The target is a DUF3572 domain-containing protein from Alphaproteobacteria: MRQSKPSAQAETIALNLLEYIASDGDRLAAFLGTTGFAAGDLRAAAGNPEFLAGVMDYAFGNEPLLVDYASSFRITPEELARAHHQLCGGTM

The starting binder is an antibody Fv: VH: EVQLQQSGAELVKPGASVKLSCTASGFSELDPNQHWVKQRPEQGLEWIGRILTVLDIIKYDPKFQGKATITADTSSNTAYLQLSSLTSEDTAVYYCARTSVLEYWGQGTTLTVSS VL: DIVLTQSQKFMSTSVGDRVSVTCKASQNINSKLAWYQQKPGQSPKALIYSASTRYSGVPDRFTGSGSGTDFTLTISNVQSEDLAEYFCQQYDALPYTFGGGTKLEIK

Modelled complex:
């Protein structure tokens, strides 16, 4: 059994988190209000590794969201922390 | 105040294609999810897919990939469901629904596929 | 796919009674379950989300409970207008799926 490449898995986890946030009106509103992004800019921003690191930063500052996302996608806290580190540590 | 208005009933022949529409009014711009659901008397409710307009992401139940195509026109607040290569199994009522948990439902569009 | 099983397809009750509609998920979905009411000839109406939270305007006699795999919609003080089919739906994982429905008859 091989582990996926850290940066590829980390990007996937962050993209899925962004979709999870955007798929619920209350989650999206809170994200936009806290981060200052405009809804119309999210599609283009999703291709930017620095933006994805910011999405992870947002979630790590919002424990209820992070826990709910992890449960829904069956991601361990360790996998989430590793993905966060890799995106913020310059691996992307 | 909120409304999902669907296009009228369709009677079509096998092998054809059809495009159904759903126009939203009164909704907050902060809930961009638009879903499609199929209902047949013996099969119940089946989620077809959804479009997440803020990210332009479309997801389908694998059973409907190749059968259904979901699109949207944000300028007119209208979502579309195109069904191709129609067979009698596609005879159903089709609903559009909005919010992440399908809170609001359109009135339904009856599609009848008959030779 | 997550399978939702509503073991009773038909139920009969009387005005004023209490009835419970059950829904069992094939795997843990936490509380990511909604309940819908569909009256004859109408589109579905959302009653409950997050297993137990009523939507605005839904009467207090509708109560959702459960978590994990076992969920219940309880209708207390049943009224004649509660004649409908009731569906559970999970939104924990794509594809979203529905239970087979429970038709409630009021005598």
């Amino acid at each position: 059994m091989r582990q996926s490449k850290p940066s590829a898995q980390a990007e996937t986890i962050a993209l899925n988190l962004l979709e999870y946030i955007a798929s619920d009106g209350d989650r999206l509103a809170a994200f936009l209000g806290t981060t200052g992004f405009a809804a119309g800019d999210l599609r283009a921003a999703a291709g930017n590794p620095e933006f994805l690191a910011g999405v992870m930063d947002y979630a790590f500052g919002n424990e209820p969201l992070l826990v709910d996302y992890a449960s829904s996608f069956r991601i361990t806290p360790e996998e989430l922390a590793r993905a966060h580190h890799q995106l913020c540590g310059g691996t992307m | 105040e909120v409304q999902l208005q669907q296009s009228g009933a369709e009677l079509v022949k096998p092998g054809a294609s059809v495009k159904l529409s759903c126009t939203a009014s009164g909704f907050s711009e902060l809930d961009p999810n638009q879903h499609w659901v199929k209902q047949r008397p013996e099969q119940g409710l089946e989620w077809i897919g959804r479009i997440l307009t803020v990210l332009d992401i479309i997801k389908y139940d694998p059973k409907f990939q190749g059968k259904a195509t979901i699109t949207a026109d944000t300028s007119s607040n209208t979502a579309y469901l195109q069904l191709s290569s129609l067979t009698s199994e596609d005879t159903a009522v089709y609903y559009c629904a909005r919010t992440s948990v399908l809170e609001y439902w359109g009135q339904g569009t009856t599609l009848t596929v008959s030779s | 796919d997550i399978v939702l099983t509503q073991s009773q397809k038909f139920m009969s009750t009387s005005v004023g009674d209490r009835v419970s509609v059950t829904c069992k998920a094939s795997q843990n979905i936490n509380s990511k379950l909604a309940w819908y009411q569909q009256k004859p000839g109408q589109s579905p109406k959302a009653l409950i989300y997050s297993a137990s939270t009523r939507y605005s305007g839904v009467p207090d006699r509708f109560t959702g409970s459960g978590s994990g795999t076992d969920f219940t919609l309880t209708i207390s003080n049943v009224q004649s207008e509660d004649l409908a089919e009731y569906f559970c739906q999970q939104y924990d994982a794509l594809p979203y799926t529905f239970g087979g429905g429970t038709k409630l008859e009021i005598k």

The site is mostly helical, covering target residues from Leu18 to Leu32, then Ala39, Leu42 and Arg43, and finally Asp68, Ser71 and Ser72. Antibody residues are marked heavy or light and numbered sequentially along each chain. The parent sequence is the best design so far. All structures and binding outcomes here are computed estimates, and none has been measured.

## Candidate 1

Problem: Heavy Val54, against target Ala39, goes to Leu. Heavy Ser100, hydrogen-bonded to target Asp24, goes to Phe. True or false: this candidate should outperform the parent sequence.

Solution: False, it is predicted to underperform and is dropped. No reliable pose emerges. Either larger side chain could crowd the interface.

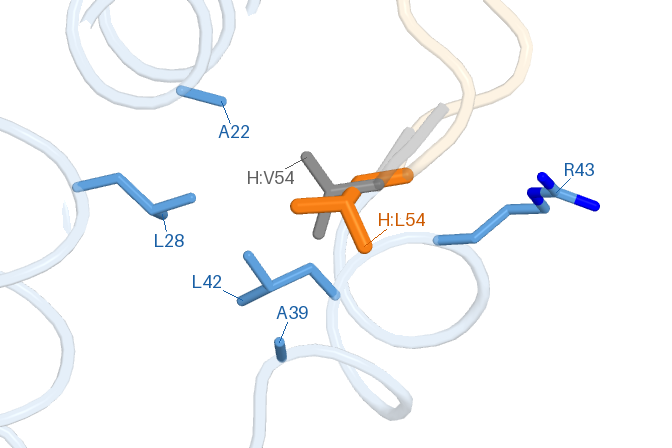
Heavy Val54 to Leu near target Ala39 and Leu42, with the old side chain gray, the new one orange and target residues blue. Dashes in these pictures mark polar contacts in a single prediction; a bond that most other predictions lack is treated as absent in the text.

## Candidate 2

Problem: Determine whether binding rises after mutating only heavy Val54, the contact with target Ala39, to Tyr.

Solution: No, predicted binding falls sharply, and the pose is uncertain. Valine stays. Both replacements tried here are larger, which suggests limited room.

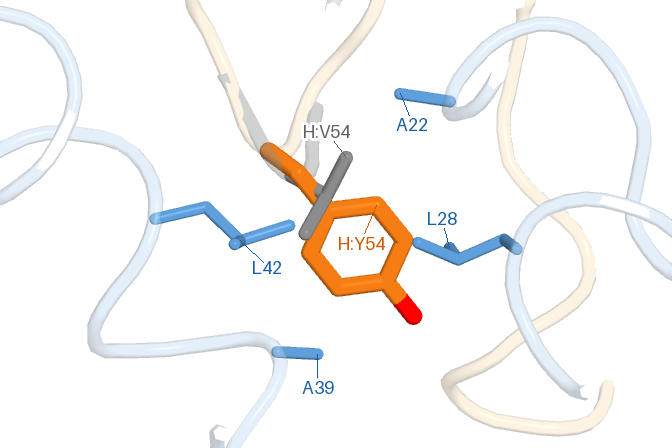
Heavy Val54 to Tyr near target Ala22, Leu28, Ala39 and Leu42.

## Candidate 3

Problem: Heavy Leu52, lying across target Glu19, Ala22 and Ser23, goes to Met. Heavy Ser100, bonded to target Asp24, goes to Gly. Is binding up, down, or flat?

Solution: Flat, by prediction, so the parent sequence stays. Methionine covers the same residues, glycine only grazes target Ser23, and heavy Leu30 reaches target Leu32. The serine's hydrogen bond looks dispensable, unless the other changes compensate.

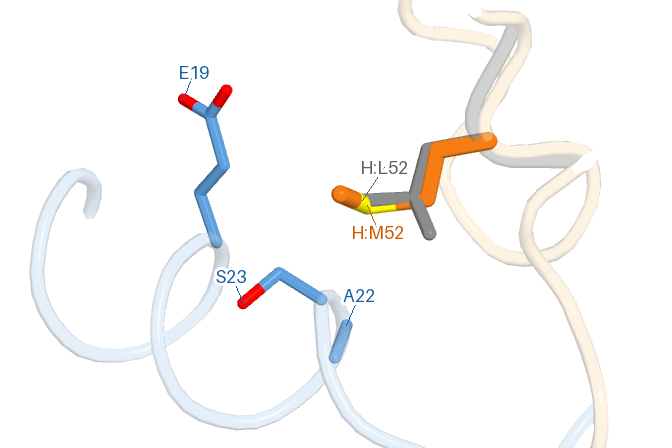
Heavy Leu52 to Met beside target Glu19, Ala22 and Ser23.

## Candidate 4

Problem: Heavy Leu55 nestles against target Leu18, Ala22 and Leu42. Claim: mutating it to Glu makes a better binder. Agree or disagree?

Solution: Disagree; it is expected to bind far worse and is rejected. There is no trustworthy pose, but burying a charge in this hydrophobic patch is probably costly.

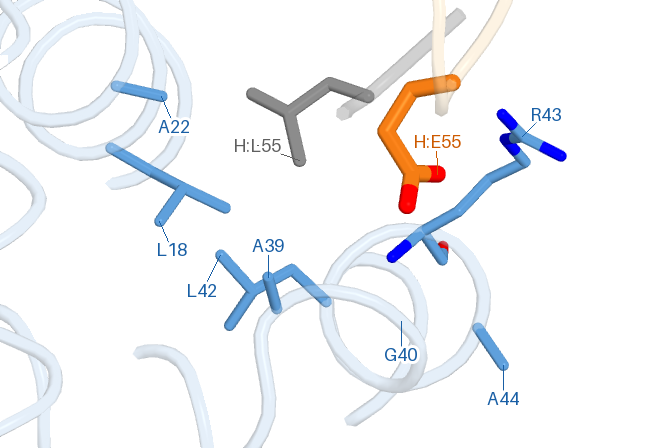
Heavy Leu55 to Glu, overlaid on the parent's pose near target Leu18, Ala22 and Leu42.

## Candidate 5

Problem: Heavy Leu30, touching target Ala29, goes to Thr. Light Asp92, just brushing target Ser72, goes to Phe. True or false: the pair should outperform the parent sequence.

Solution: True, it is predicted to bind better, and both mutations carry forward. Light Phe92 rests on target Ser71 and Ser72, and its backbone hydrogen-bonds to the latter. Heavy Thr30 skims target Gly25, Leu28 and Leu32. Meanwhile, light Lys32 loses hydrogen bonds to target Tyr20 and Ser72 and sits near the positive target Arg27. The ring's broad contact may outweigh those costs, though neither mutation is tested alone.

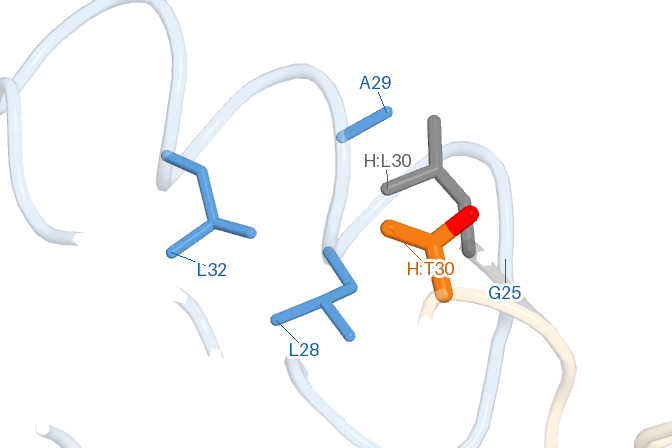
Heavy Leu30 to Thr near target Gly25, Leu28, Ala29 and Leu32.

## Candidate 6

Problem: Heavy Ser100, bonded to target Asp24, goes to Leu. Heavy Glu103, with no stable target contact, goes to Arg. Determine whether binding rises.

Solution: Yes, modelled binding rises, and both join the parent sequence. Leucine trades the hydrogen bond for packing against target Ser23 and Asp24. Heavy Pro32 now meets target Leu28, and light Asn30 regains its starting hydrogen bond to target Ser71. Fuller packing may help. The arginine makes no lasting contact, but its charge could favor this acidic site from a distance, so credit remains unassigned.

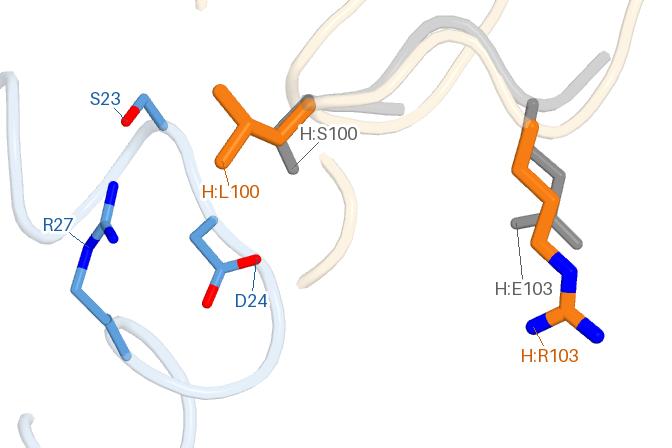
Heavy Ser100 to Leu and Glu103 to Arg, with target Ser23, Asp24 and Arg27.

## Candidate 7

Problem: Heavy Pro32 leans on target Leu28. Up, down, or flat: binding after heavy Pro32 to Asn?

Solution: Up, in the prediction, and the mutation is kept. Asparagine hydrogen-bonds to the backbone of target Ala22, which proline's side chain cannot do, and that likely explains the gain. Heavy Thr30 also settles onto target Gly25, while heavy Val54 leaves target Ala39.

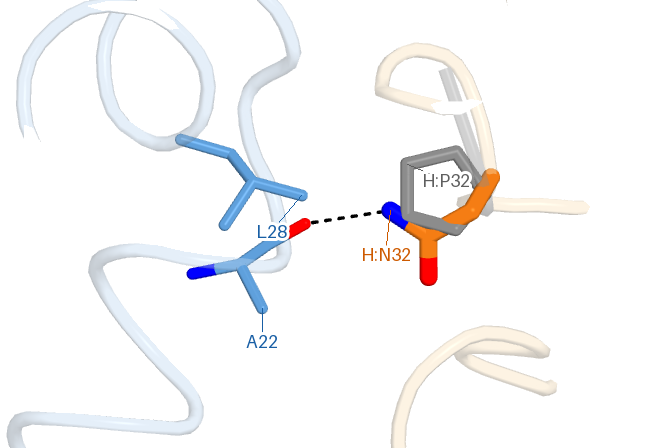
Heavy Pro32 to Asn beside target Ala22 and Leu28.

## Candidate 8

Problem: Heavy Gln34 has no consistent target contact. Claim: heavy Gln34 to Leu makes a better binder. Agree or disagree?

Solution: Disagree; computed binding is about equal, so glutamine stays. Leucine does not engage the target either, probably because the position is too distant.

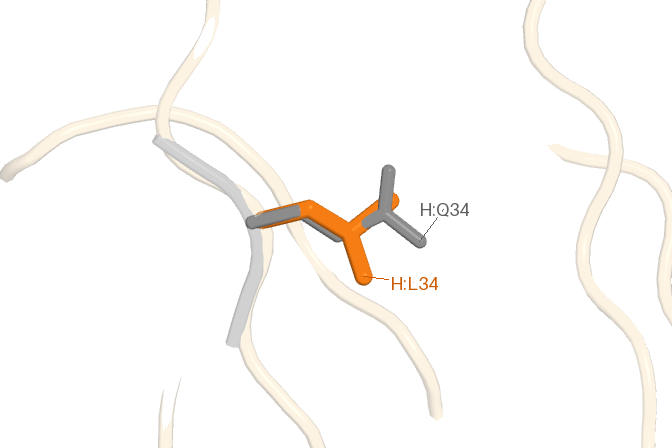
Heavy Gln34 to Leu, with no target residue close enough to draw.

## Candidate 9

Problem: Heavy Asp31, grazing target Gly25, and heavy Leu100, against target Ser23 and Asp24, both go to Thr. True or false: this should beat the parent sequence.

Solution: False, it is predicted to bind worse and is discarded. Heavy Thr31 has no persistent contact. Heavy Thr100 hydrogen-bonds to target Asp24 and the backbone of target Ser23, and light Gln27 bonds to target Arg74. These contacts do not explain the decline, but they show that extra hydrogen bonds guarantee nothing.

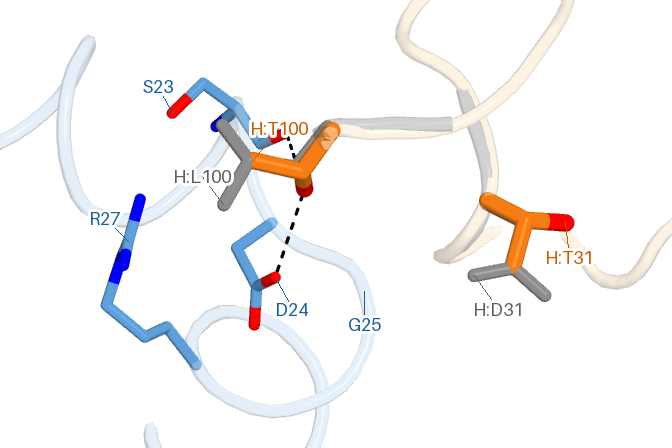
Heavy Leu100 to Thr and Asp31 to Thr, with target Ser23, Asp24 and Gly25.

## Candidate 10

Problem: Heavy Leu100 covers target Ser23 and Asp24. Determine whether binding rises after mutating it to Asn.

Solution: No, predicted binding stays flat, and leucine remains. The similarly sized asparagine touches the same residues, suggesting that fit matters more here than hydrophobicity.

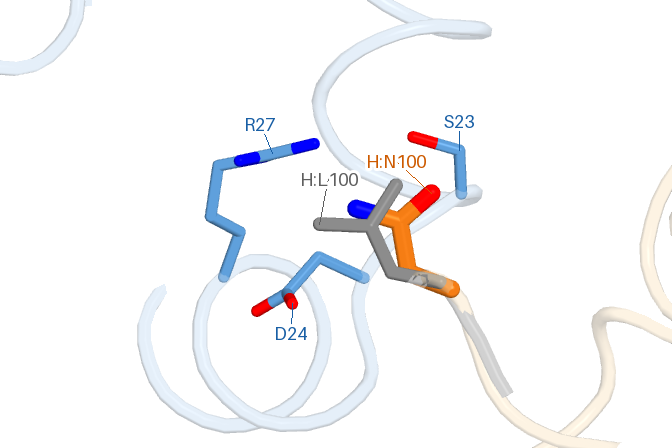
Heavy Leu100 to Asn near target Ser23, Asp24 and Arg27.

## Candidate 11

Problem: Heavy Leu52, spanning target Glu19, Ala22 and Ser23, goes to Val. Light Ala93, without a regular target partner, goes to Ser. Is binding up, down, or flat?

Solution: Flat, as modelled, so neither is kept. Valine loses target Glu19 but holds the other two residues, which apparently suffices. The serine finds no stable partner.

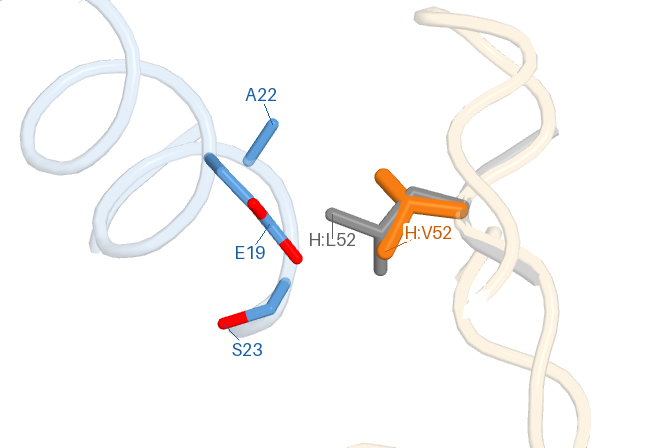
Heavy Leu52 to Val near target Glu19, Ala22 and Ser23.

## Candidate 12

Problem: Heavy Asn33, which touches target Ser23 and hydrogen-bonds to its backbone, goes to Thr. Heavy Leu52, on target Glu19, Ala22 and Ser23, goes to Val. Claim: this binds better. Agree or disagree?

Solution: Disagree; it is predicted to be about equal, and the parent sequence stands. Threonine preserves both interactions, its hydroxyl presumably standing in for the amide. Heavy Leu55 picks up target Glu19 as the valine lets go.

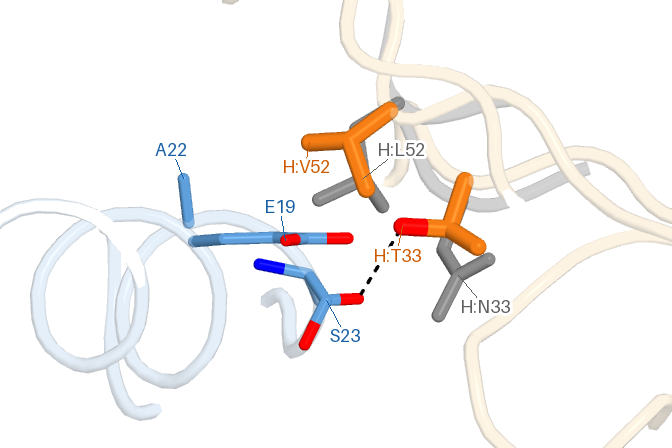
Heavy Leu52 to Val and Asn33 to Thr, with target Glu19, Ala22 and Ser23.

## Candidate 13

Problem: Light Lys32 forms a salt bridge with target Asp68 but lies near the like-charged target Arg27. True or false: light Lys32 to Thr should outperform the parent sequence.

Solution: False, it is expected to bind far worse, so lysine stays. Threonine makes no lasting contact, and the binder shifts position. The salt bridge seems to anchor the light chain, outweighing any repulsion.

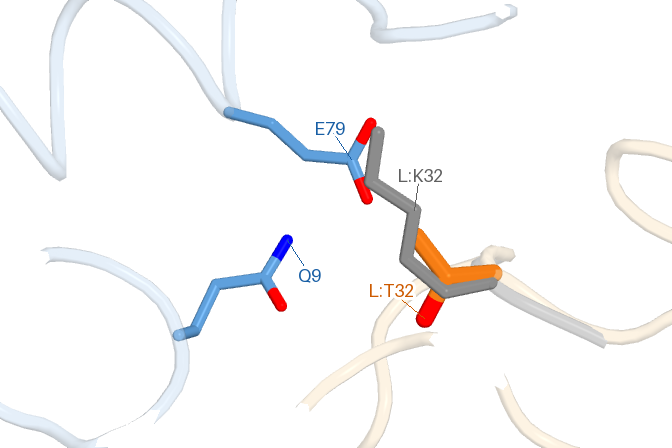
Light Lys32 to Thr, with the parent overlaid on the candidate's pose and target Gln9 and Glu79 drawn.

## Candidate 14

Problem: Heavy Arg50, salt-bridged to target Glu19, goes to Ala. Light Ala93, with no stable target contact, goes to Trp. Determine whether binding rises.

Solution: No, computed binding falls steeply, and both are dropped. No dependable pose is found. The missing positive charge is a plausible cause, but so is tryptophan's bulk.

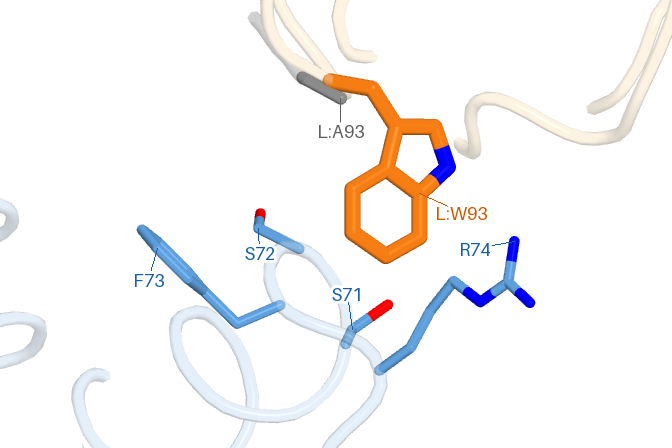
Light Ala93 to Trp, overlaid on the parent's pose near target Ser71, Ser72, Phe73 and Arg74.

## Candidate 15

Problem: Heavy Asp31, brushing target Gly25, goes to Leu. Heavy Asn33, bonded to the backbone of target Ser23, goes to Phe. Is binding up, down, or flat?

Solution: Far down, by prediction, with no convincing pose, so neither is kept. Phenylalanine cannot supply that hydrogen bond and may not fit, although the leucine could also contribute.

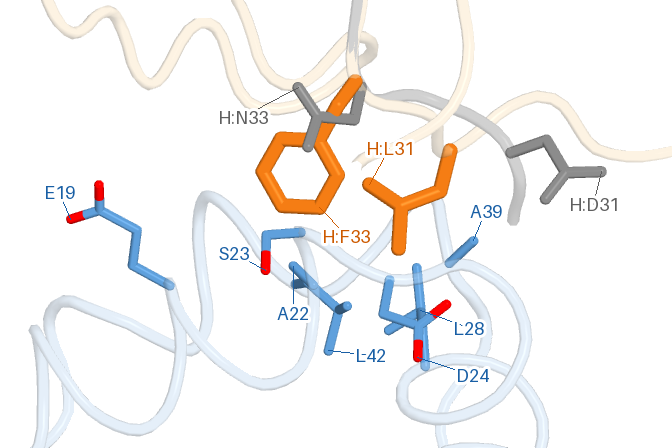
Heavy Asn33 to Phe and Asp31 to Leu, overlaid on the parent's pose near target Ala22, Ser23 and Asp24.

## Candidate 16

Problem: Heavy Leu52 contacts target Glu19, Ala22 and Ser23. Claim: heavy Leu52 to Val alone improves binding. Agree or disagree?

Solution: Disagree; modelled binding is about equal, and leucine stays. Heavy Leu55 again takes up the contact with target Glu19 that valine gives up, which may cushion the change.

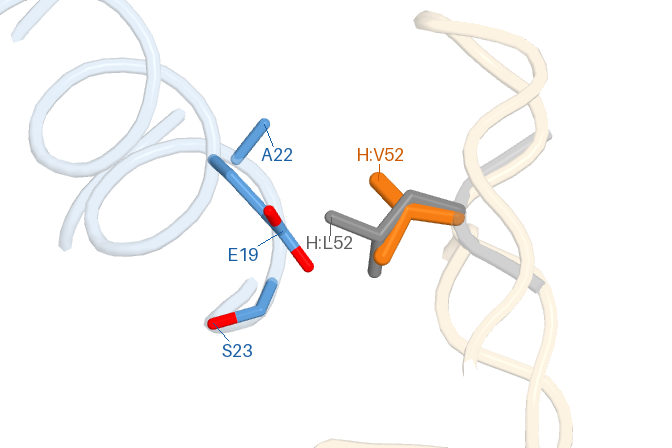
Heavy Leu52 to Val beside target Glu19, Ala22 and Ser23.

## Candidate 17

Problem: Heavy Asn33, touching and hydrogen-bonding to target Ser23, goes to Thr. Light Ala93, lacking a regular target contact, goes to Ser. True or false: this should outperform the parent sequence.

Solution: False, the two are predicted to tie, and the parent sequence stays. Threonine loses the packing but keeps the bond to the target backbone, probably the more important interaction. The serine only skims target Ser72.

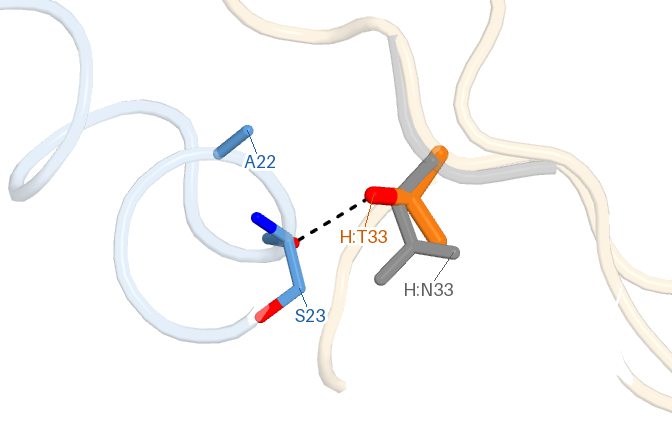
Heavy Asn33 to Thr beside target Ala22 and Ser23.

## What this target wants

The best design is candidate 7, predicted to bind far better than the start and with a confidently modelled interface. It carries heavy Leu30 to Thr, Pro32 to Asn, Ser100 to Leu and Glu103 to Arg, plus light Asp92 to Phe.

Its sequence is: VH: EVQLQQSGAELVKPGASVKLSCTASGFSETDNNQHWVKQRPEQGLEWIGRILTVLDIIKYDPKFQGKATITADTSSNTAYLQLSSLTSEDTAVYYCARTLVLRYWGQGTTLTVSS VL: DIVLTQSQKFMSTSVGDRVSVTCKASQNINSKLAWYQQKPGQSPKALIYSASTRYSGVPDRFTGSGSGTDFTLTISNVQSEDLAEYFCQQYFALPYTFGGGTKLEIK

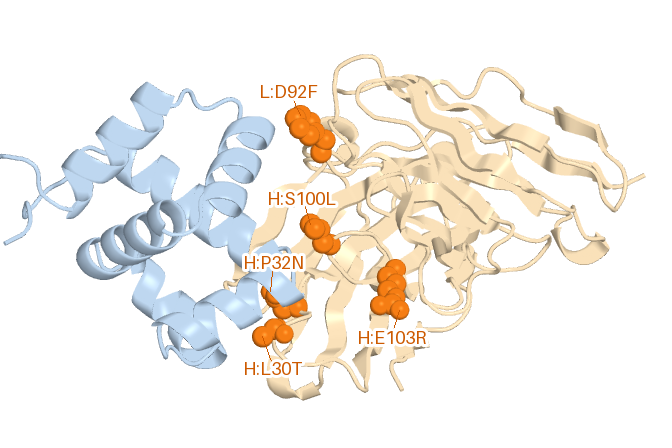
The final complex, with the target pale blue, the binder pale orange and side chains that differ from the start as orange spheres.

The predictions favor a hydrophobic side chain at heavy 55, against target Leu18, Ala22 and Leu42, supported by Leu, Met or Val at heavy 52. They also favor compact hydrogen-bond donors facing the backbone of target Ala22 and Ser23: Asn at heavy 32, the only gain isolated by a single mutation, and Asn or Thr at heavy 33.

Complementary charges surround this patch. Light Lys32 pairs with target Asp68, heavy Arg50 and Lys59 with target Glu19, and heavy Asp56 with target Arg43, though only the light lysine is tested alone. Leu or Asn at heavy 100 fits over target Ser23 and Asp24. Light Phe92 covers target Ser71 and Ser72, and is favored together with heavy Thr30.

The predictions argue against a negative charge at heavy 55, a bulky ring at heavy 54 and giving up light Lys32. Removing heavy Arg50 or placing large aromatics at heavy 33, heavy 100 or light 93 also looks risky, though each is seen only alongside another mutation.